# An antibody Fv against a bacterial HicB family protein

The binder covers a largely acidic surface of a bacterial HicB family protein, where a short strand and its flanking loops lie beside a helix. Aspartates and glutamates run along this surface, interrupted by a patch of aromatic and aliphatic side chains.

Target sequence: MLEYKGYVGTVEPDEGAFIGRVVGLRDVITFEGETYREVEQAFRDSIDDYLAFCAERGEQPDRTFKGRIPLRLTPEVHRRAAARAEAEGLSLNQWIAKRIEAAVARP

Starting Fv: VH: EVQLVESGGGLVQPGGSLRLSCAASGFTISSPWMHWVRQAPGKGLEWVAKIKPNVRKTYYADSVKGRFTISADTSKNTAYLQMNSLRAEDTAVYYCSRSRAFLFSSFPFYWGQGTLVTVSS VL: DIQMTQSPSSLSASVGDRVTITCRASQDIGDWLAWYQQKPGKAPKLLIYSADKLQSGVPSRFSGSRSGTDFTLTISSLQPEDFATYYCQQDYDEPQSTFGQGTKVEIK

This is the structural model for those sequences.
Amino acid sequence: MLEYKGYVGTVEPDEGAFIGRVVGLRDVITFEGETYREVEQAFRDSIDDYLAFCAERGEQPDRTFKGRIPLRLTPEVHRRAAARAEAEGLSLNQWIAKRIEAAVARP
Amino acid sequence: EVQLVESGGGLVQPGGSLRLSCAASGFTISSPWMHWVRQAPGKGLEWVAKIKPNVRKTYYADSVKGRFTISADTSKNTAYLQMNSLRAEDTAVYYCSRSRAFLFSSFPFYWGQGTLVTVSS
Amino acid sequence: DIQMTQSPSSLSASVGDRVTITCRASQDIGDWLAWYQQKPGKAPKLLIYSADKLQSGVPSRFSGSRSGTDFTLTISSLQPEDFATYYCQQDYDEPQSTFGQGTKVEIK
């Protein structure tokens, strides 16, 4: 977990490098680096550039974690996800959240 | 406050070499994509090369592969284009440009004013 | 590699006209397209990124849209300062990036 100017970032390995994202925002802020120190610096650089972008537009930077997203699935994926959720004794929302949590924690 | 200042252009003979510099200020060049884009007299834009220093990714247009090398020196906050085996068709204004650091896309949003390279005997 | 075919190569229009410029990609590139304006003797200026997003400081009369592999830059009411050459650029294929050939817009 990285923190800078009130933003929190997560980092994952990706094909010989590290890729990261600022969490809890609607706006997408990404960063990457080959070493952990480089990805830490990239995190700060991306935040600074995002803040400059917002200032140029006269817009308030996004700072809100909501945990709610609209989701659209194909009918086939929807049916398969619902069937898997039922088999695991979960609501569809709980099952999707569980799969997303596993996916974002993945090395 | 963001600035990109290209330098190193000039007159050079065919087969010669030249190194262009792009000095950056107001941001750190390690995170965004840095580009070289050229424009021959009276012609359109041609993308030449791009670099993302923090992941050491470099890409080149087919027209310059094996002859040109893009690099960055983060301690000097400067990108470079080493141009070898120059040809008359390399004559152009060379622009340095940068992307947003926080987006995956590499679209240049800020451009320098360019430096002229003339390759002729 | 991905070819960008831009049309028309030039056009003439009057102040106040609606102007439309098109780029066609040789394959599906999603929304990975940008539009630039270049005035004589000046560096290009980004107008639209990600197919339809307006860059900071660009007048709202400029807009972008996508239909499949066809991308359109629209100027809703042409102004005298819009005399320029316009370029599209794809950045879908990470190893390569390409510009369209350009469209020169002349004000009558």

None of these binders has been made or assayed, so all structures and effects on binding are computed predictions. HC and LC mark the binder's heavy and light chains, numbered sequentially along each chain rather than by an antibody scheme. Each mutant is built on the best design so far, called the parent, and compared with it.

In the starting model, CDR-H1 meets target Asp45 on the helix, while CDR-H2 lies over target Glu32 to Glu34 and reaches Glu38. CDR-H3 spans strand and helix, from target Thr30 to Glu56, and CDR-L2 touches target Arg57.

## CDR-H2 at the strand and CDR-H3 at the helix

HC K52R has a predicted effect that is unfavorable for binding. In the parent, HC Lys52 of CDR-H2 rests against target Glu32 on the strand. Arginine keeps the positive charge, yet the mutant cannot be placed reliably on the target. Its broader guanidinium group may fit this spot less well than the amine of lysine, which is retained.

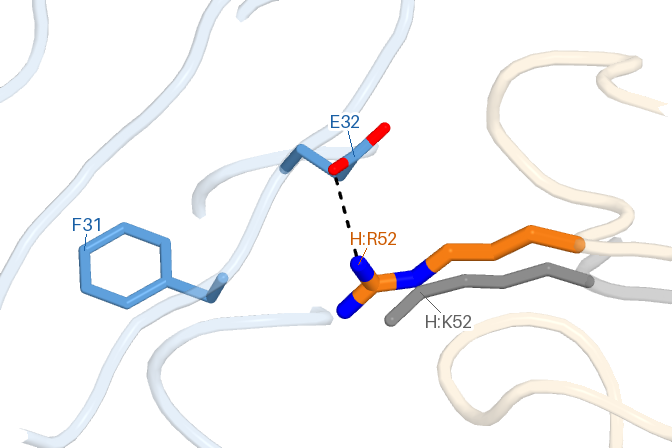
HC K52R beside target Phe31 and Glu32, with the old side chain in gray, the new one in orange and the target's residues in blue. The close-ups each come from a single predicted structure, whose polar contacts are dashed; the text counts only contacts that most of the models share.

HC A101Y is expected to make the binder less potent than the parent at binding the target. HC Ala101 of CDR-H3 sits against target Asp49, and its backbone hydrogen-bonds to target Ser46 and Asp49. With tyrosine, no dependable binding geometry emerges. A loop this close to the helix probably has little room for a ring, and alanine stays.

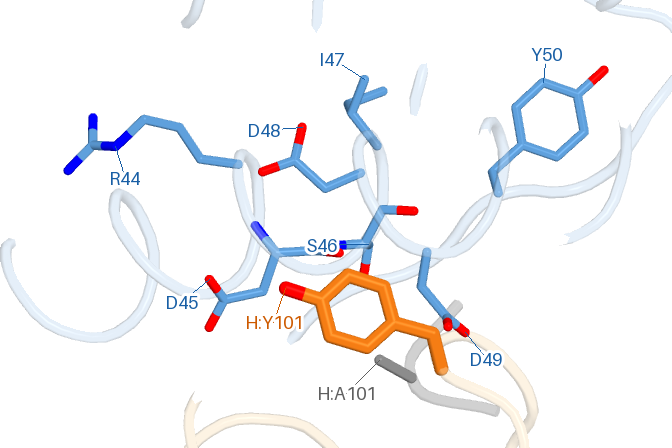
HC A101Y laid onto the parent's pose, with the target stretch from Arg44 to Tyr50.

## CDR-H3 between target Thr30 and Phe53

Predicted affinity for the HC L103M mutant goes up. HC Leu103 only grazes target Val28 and Thr30, whereas methionine settles against target Phe53 on the helix. Its unbranched, flexible side chain may reach the ring more easily, and sulfur tends to interact well with aromatic groups. This mutant becomes the parent.

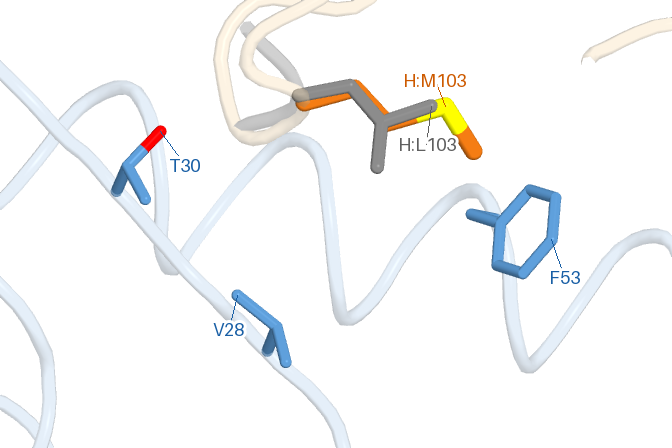
HC L103M with target Val28, Thr30 and Phe53.

The HC F104Y mutant is classed as affinity-neutral in the predictions. In the current parent, HC Phe104 lightly touches target Ile19 and Thr30, and tyrosine keeps only a glancing contact with Thr30. The added hydroxyl appears to find no useful partner, so the substitution is not carried forward.

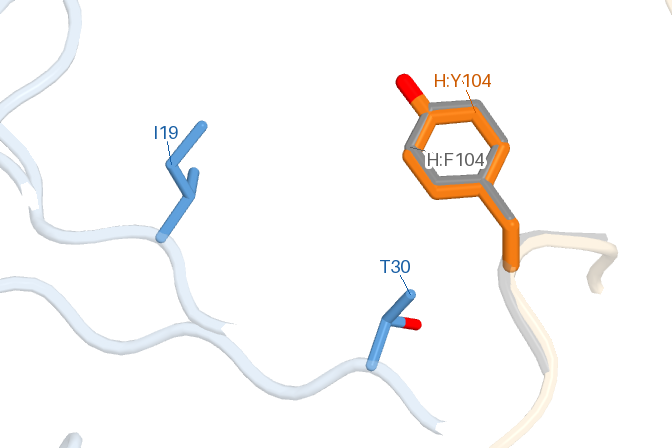
HC F104Y with target Ile19 and Thr30.

For HC F104R, the computed effect is favorable for binding. Where phenylalanine skims target Ile19 and Thr30, arginine lies more firmly against Thr30. A positive charge may also suit this acidic target better than a neutral ring, although no salt bridge is seen. HC Arg104 joins HC Met103 in the parent.

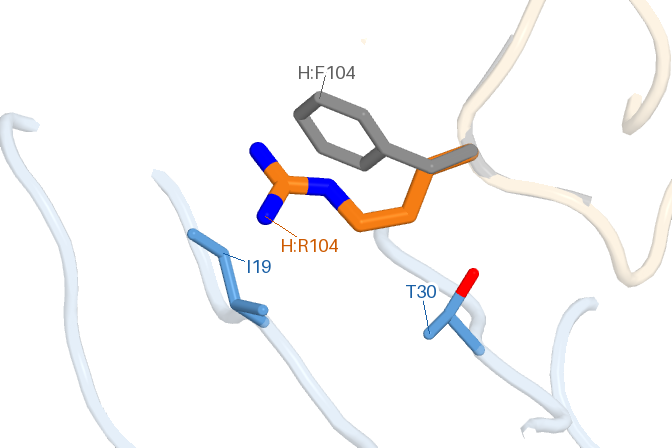
HC F104R with target Ile19 and Thr30.

HC F102P is predicted to leave the binder far less potent at binding than the parent. HC Phe102 nestles among target Ile29, Ser46, Asp49, Tyr50 and Phe53, while its backbone hydrogen-bonds to target Thr30. Proline removes the aromatic ring, lacks a backbone NH and constrains the loop. Any of these could explain why the model finds no convincing complex, and phenylalanine is kept.

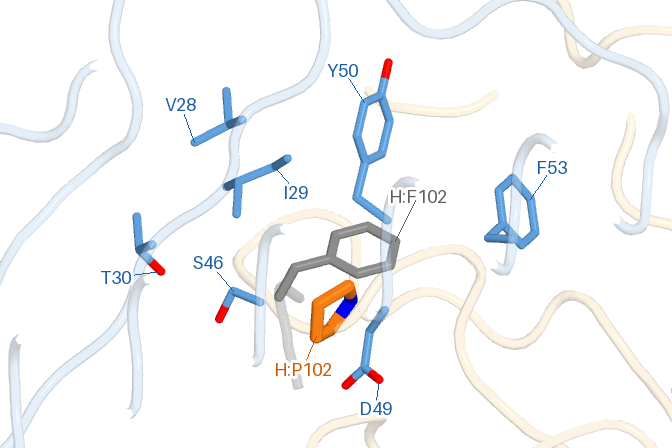
HC F102P among target Ile29, Thr30, Ser46, Asp49, Tyr50 and Phe53.

## CDR-H1 and CDR-H3 along the helix

Predicted affinity for the HC S31R mutant drops sharply. HC Ser31 of CDR-H1 lies against target Asp45 and hydrogen-bonds to it. Arginine could in principle pair with that carboxylate, but the mutant's position on the target is uncertain. The likely reading is that a gap suited to serine cannot take so long a side chain, whatever its charge. The parent is unchanged.

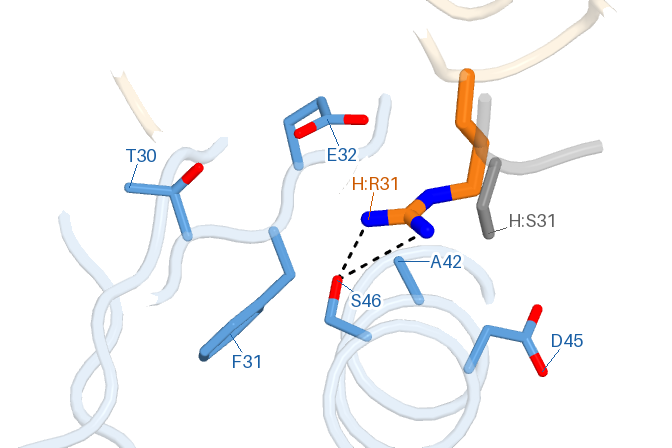
HC S31R with target Thr30 to Glu32, Ala42, Asp45 and Ser46.

The predictions class HC F102L as strongly affinity-reducing. Unlike proline, leucine retains the backbone NH available for pairing with target Thr30, yet it too yields no trustworthy bound arrangement. Taken together, the substitutions suggest that the site around target Ile29, Tyr50 and Phe53 needs the size and flat shape of the phenyl ring, beyond simple hydrophobicity. HC Phe102 remains.

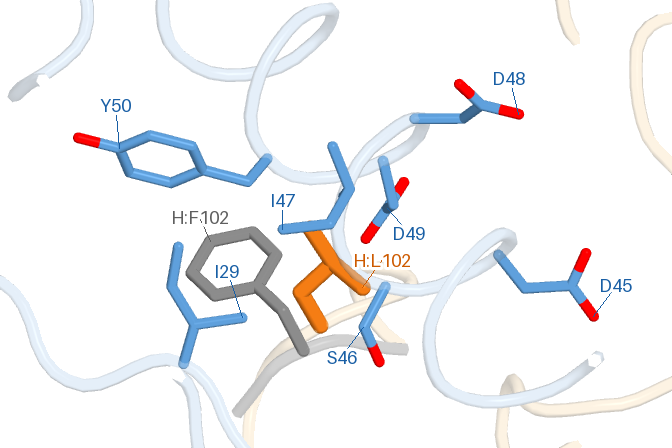
HC L102 from the F102L mutant laid onto the parent's pose, with target Ile29 and Asp45 to Tyr50.

## CDR-H2 and the glutamate cluster

HC K57F has a modelled effect that is highly unfavorable for binding. HC Lys57 makes only marginal contact with target Glu32, but with phenylalanine the complex is no longer predicted with confidence. So slight a contact does not explain so large a loss. Removing a positive charge near the target's glutamates may contribute, and lysine is retained.

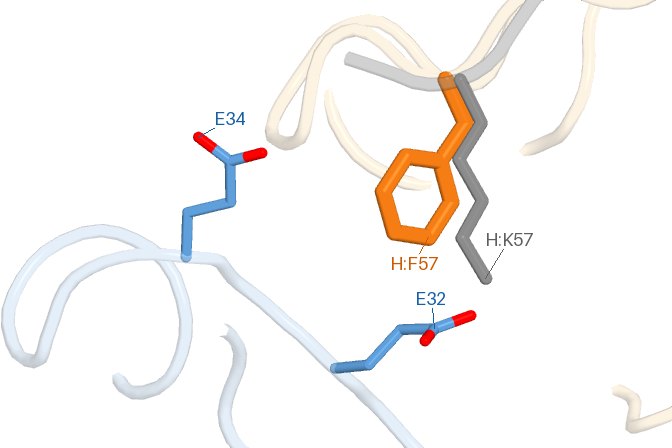
HC K57F superimposed on the parent's pose, with target Glu32 and Glu34.

HC R56N is expected to make the binder much less potent at binding the target. HC Arg56 lies along target Glu34 and forms salt bridges with Glu34 and Glu38. Asparagine, shorter and uncharged, loses the bridges and just brushes Glu34. The position appears to need reach and positive charge, so the parent keeps arginine.

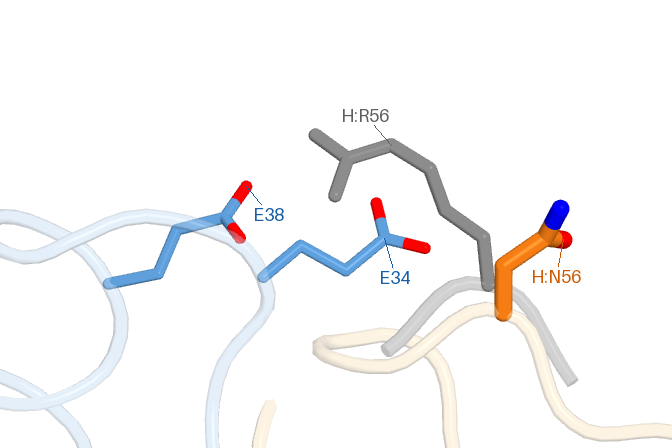
HC R56N with target Glu34 and Glu38.

## The CDR-H3 loop and its flanks

Predicted affinity for the HC P108M mutant rises markedly. Neither proline nor methionine at this position, late in CDR-H3, holds a lasting contact with the target. The gains appear elsewhere: HC Arg100 adds a hydrogen bond to the backbone of target Asp49, and HC Tyr110 now hydrogen-bonds to target Glu56. Replacing the rigid proline may let the loop seat these residues better. The mutant becomes the parent, now carrying HC L103M, F104R and P108M.

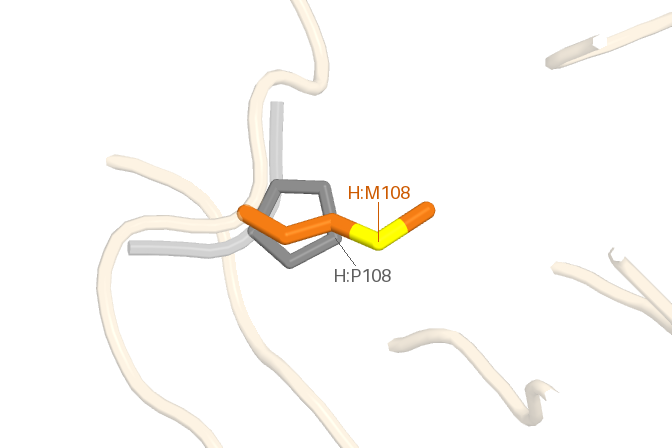
HC P108M, with no target residue near enough to be drawn.

The reversion HC R104F is computed to be affinity-reducing. In this parent HC Arg104 only skims target Thr30, and phenylalanine makes similarly faint contact with target Ile19 and Thr30. The contacts do not account for the difference. Arginine is nonetheless preferred in both backgrounds, which fits a longer-range attraction to the acidic target, and it stays.

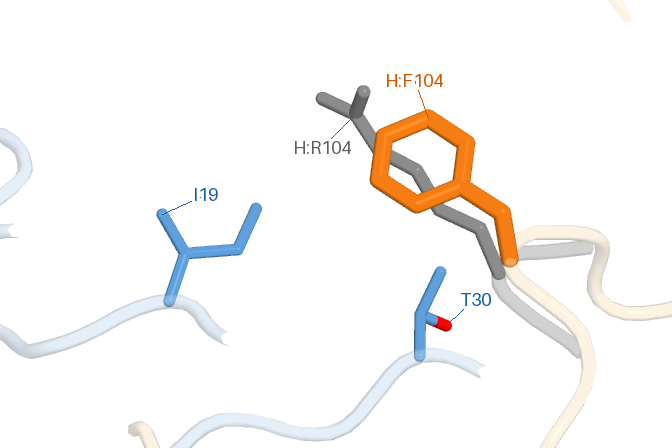
HC R104F with target Ile19 and Thr30.

HC A101H is predicted to render the binder less potent at binding than the parent. Histidine preserves alanine's backbone hydrogen bonds to target Ser46 and Asp49, still rests on Asp49 and adds contact with target Asp45. However, HC Ser31 loses its hydrogen bond and packing with Asp45, and HC Arg56 loses its salt bridge to target Glu38. As with tyrosine, bulk seems to be the problem, here by disturbing the neighboring loops. Alanine is kept.

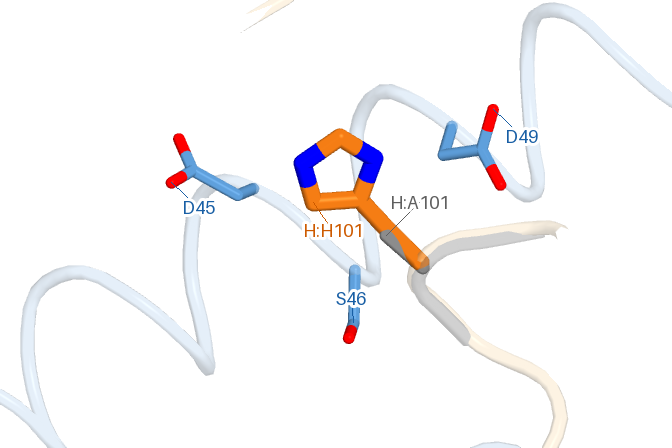
HC A101H with target Asp45, Ser46 and Asp49.

Predicted affinity for the HC R100T mutant falls steeply. HC Arg100 forms salt bridges with target Asp49 and Glu56, hydrogen-bonds to the Asp49 backbone and lies against Asp49 and Phe53. Threonine keeps only the Phe53 contact, and HC Ser31 also loses its packing against target Asp45. A short, neutral side chain presumably cannot link acidic groups spaced along the helix as arginine does. The parent stands.

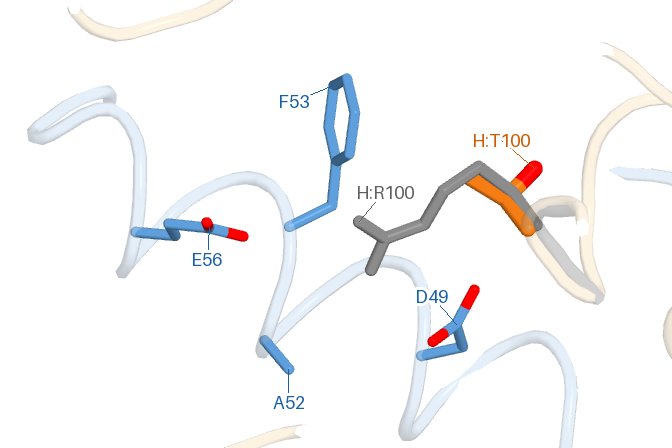
HC R100T with target Asp49, Ala52, Phe53 and Glu56.

## CDR-H2 between strand and helix

The HC N54W mutant is classed as affinity-neutral by the predictions. In the parent, HC Asn54 is loosely in touch with target Glu32, Gly33, Glu34, Glu38 and Ala42. Tryptophan makes a backbone-to-backbone hydrogen bond with target Glu34, leans on Glu38, Gln41 and Ala42, and hydrogen-bonds to Asp45. The richer contacts bring no clear gain, perhaps because covering charged groups with a large ring has its own cost. The substitution is not adopted.

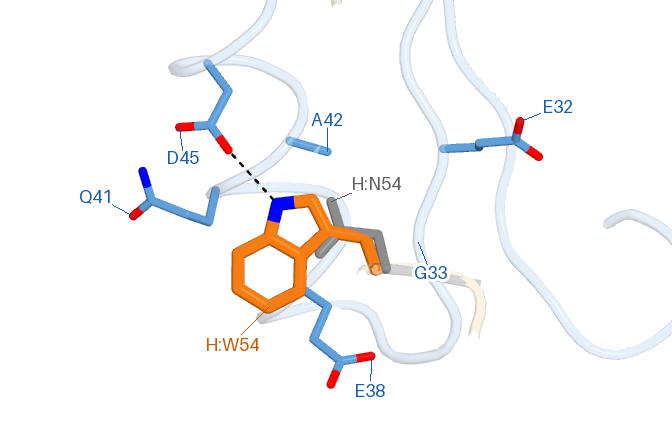
HC N54W with target Glu32, Gly33, Glu38, Gln41, Ala42 and Asp45.

## The whole interface

The best design carries HC L103M, F104R and P108M, all in CDR-H3. It is predicted to bind far better than the starting Fv, and its interface is modelled with confidence.

Final Fv: VH: EVQLVESGGGLVQPGGSLRLSCAASGFTISSPWMHWVRQAPGKGLEWVAKIKPNVRKTYYADSVKGRFTISADTSKNTAYLQMNSLRAEDTAVYYCSRSRAFMRSSFMFYWGQGTLVTVSS VL: DIQMTQSPSSLSASVGDRVTITCRASQDIGDWLAWYQQKPGKAPKLLIYSADKLQSGVPSRFSGSRSGTDFTLTISSLQPEDFATYYCQQDYDEPQSTFGQGTKVEIK

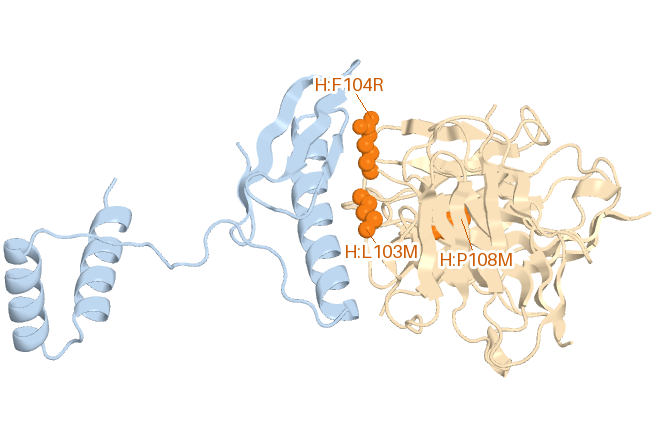
The final complex, with the target in pale blue, the binder in pale orange and the side chains that differ from the start as orange spheres.

The predictions favor a binder with a closely fitted hydrophobic center. HC Phe102 sets an aromatic ring between the target's strand and helix while its backbone pairs with target Thr30. Beside it, flexible HC Met103 meets target Phe53, which LC Tyr49 also contacts.

Around that center, they favor long, basic side chains facing the target's carboxylates: HC Lys52 at Glu32, HC Arg56 at Glu34 and Glu38, and HC Arg100 at Asp49 and Glu56. HC Lys57 and Arg104 are both preferred to phenylalanine despite making little contact. Where the loops approach the helix, at HC Ser31 and Ala101, small side chains fare best. At HC position 108, methionine is favored over proline, apparently through its effect on the rest of CDR-H3.

The changes to avoid, on these predictions, are replacing the ring of HC Phe102, enlarging HC Ser31 or Ala101, and trading the basic side chains at HC positions 56, 57, 100 or 104 for neutral ones. Matching charge is not sufficient, since even HC K52R lowers predicted affinity: the side chain also has to suit the space in which it sits.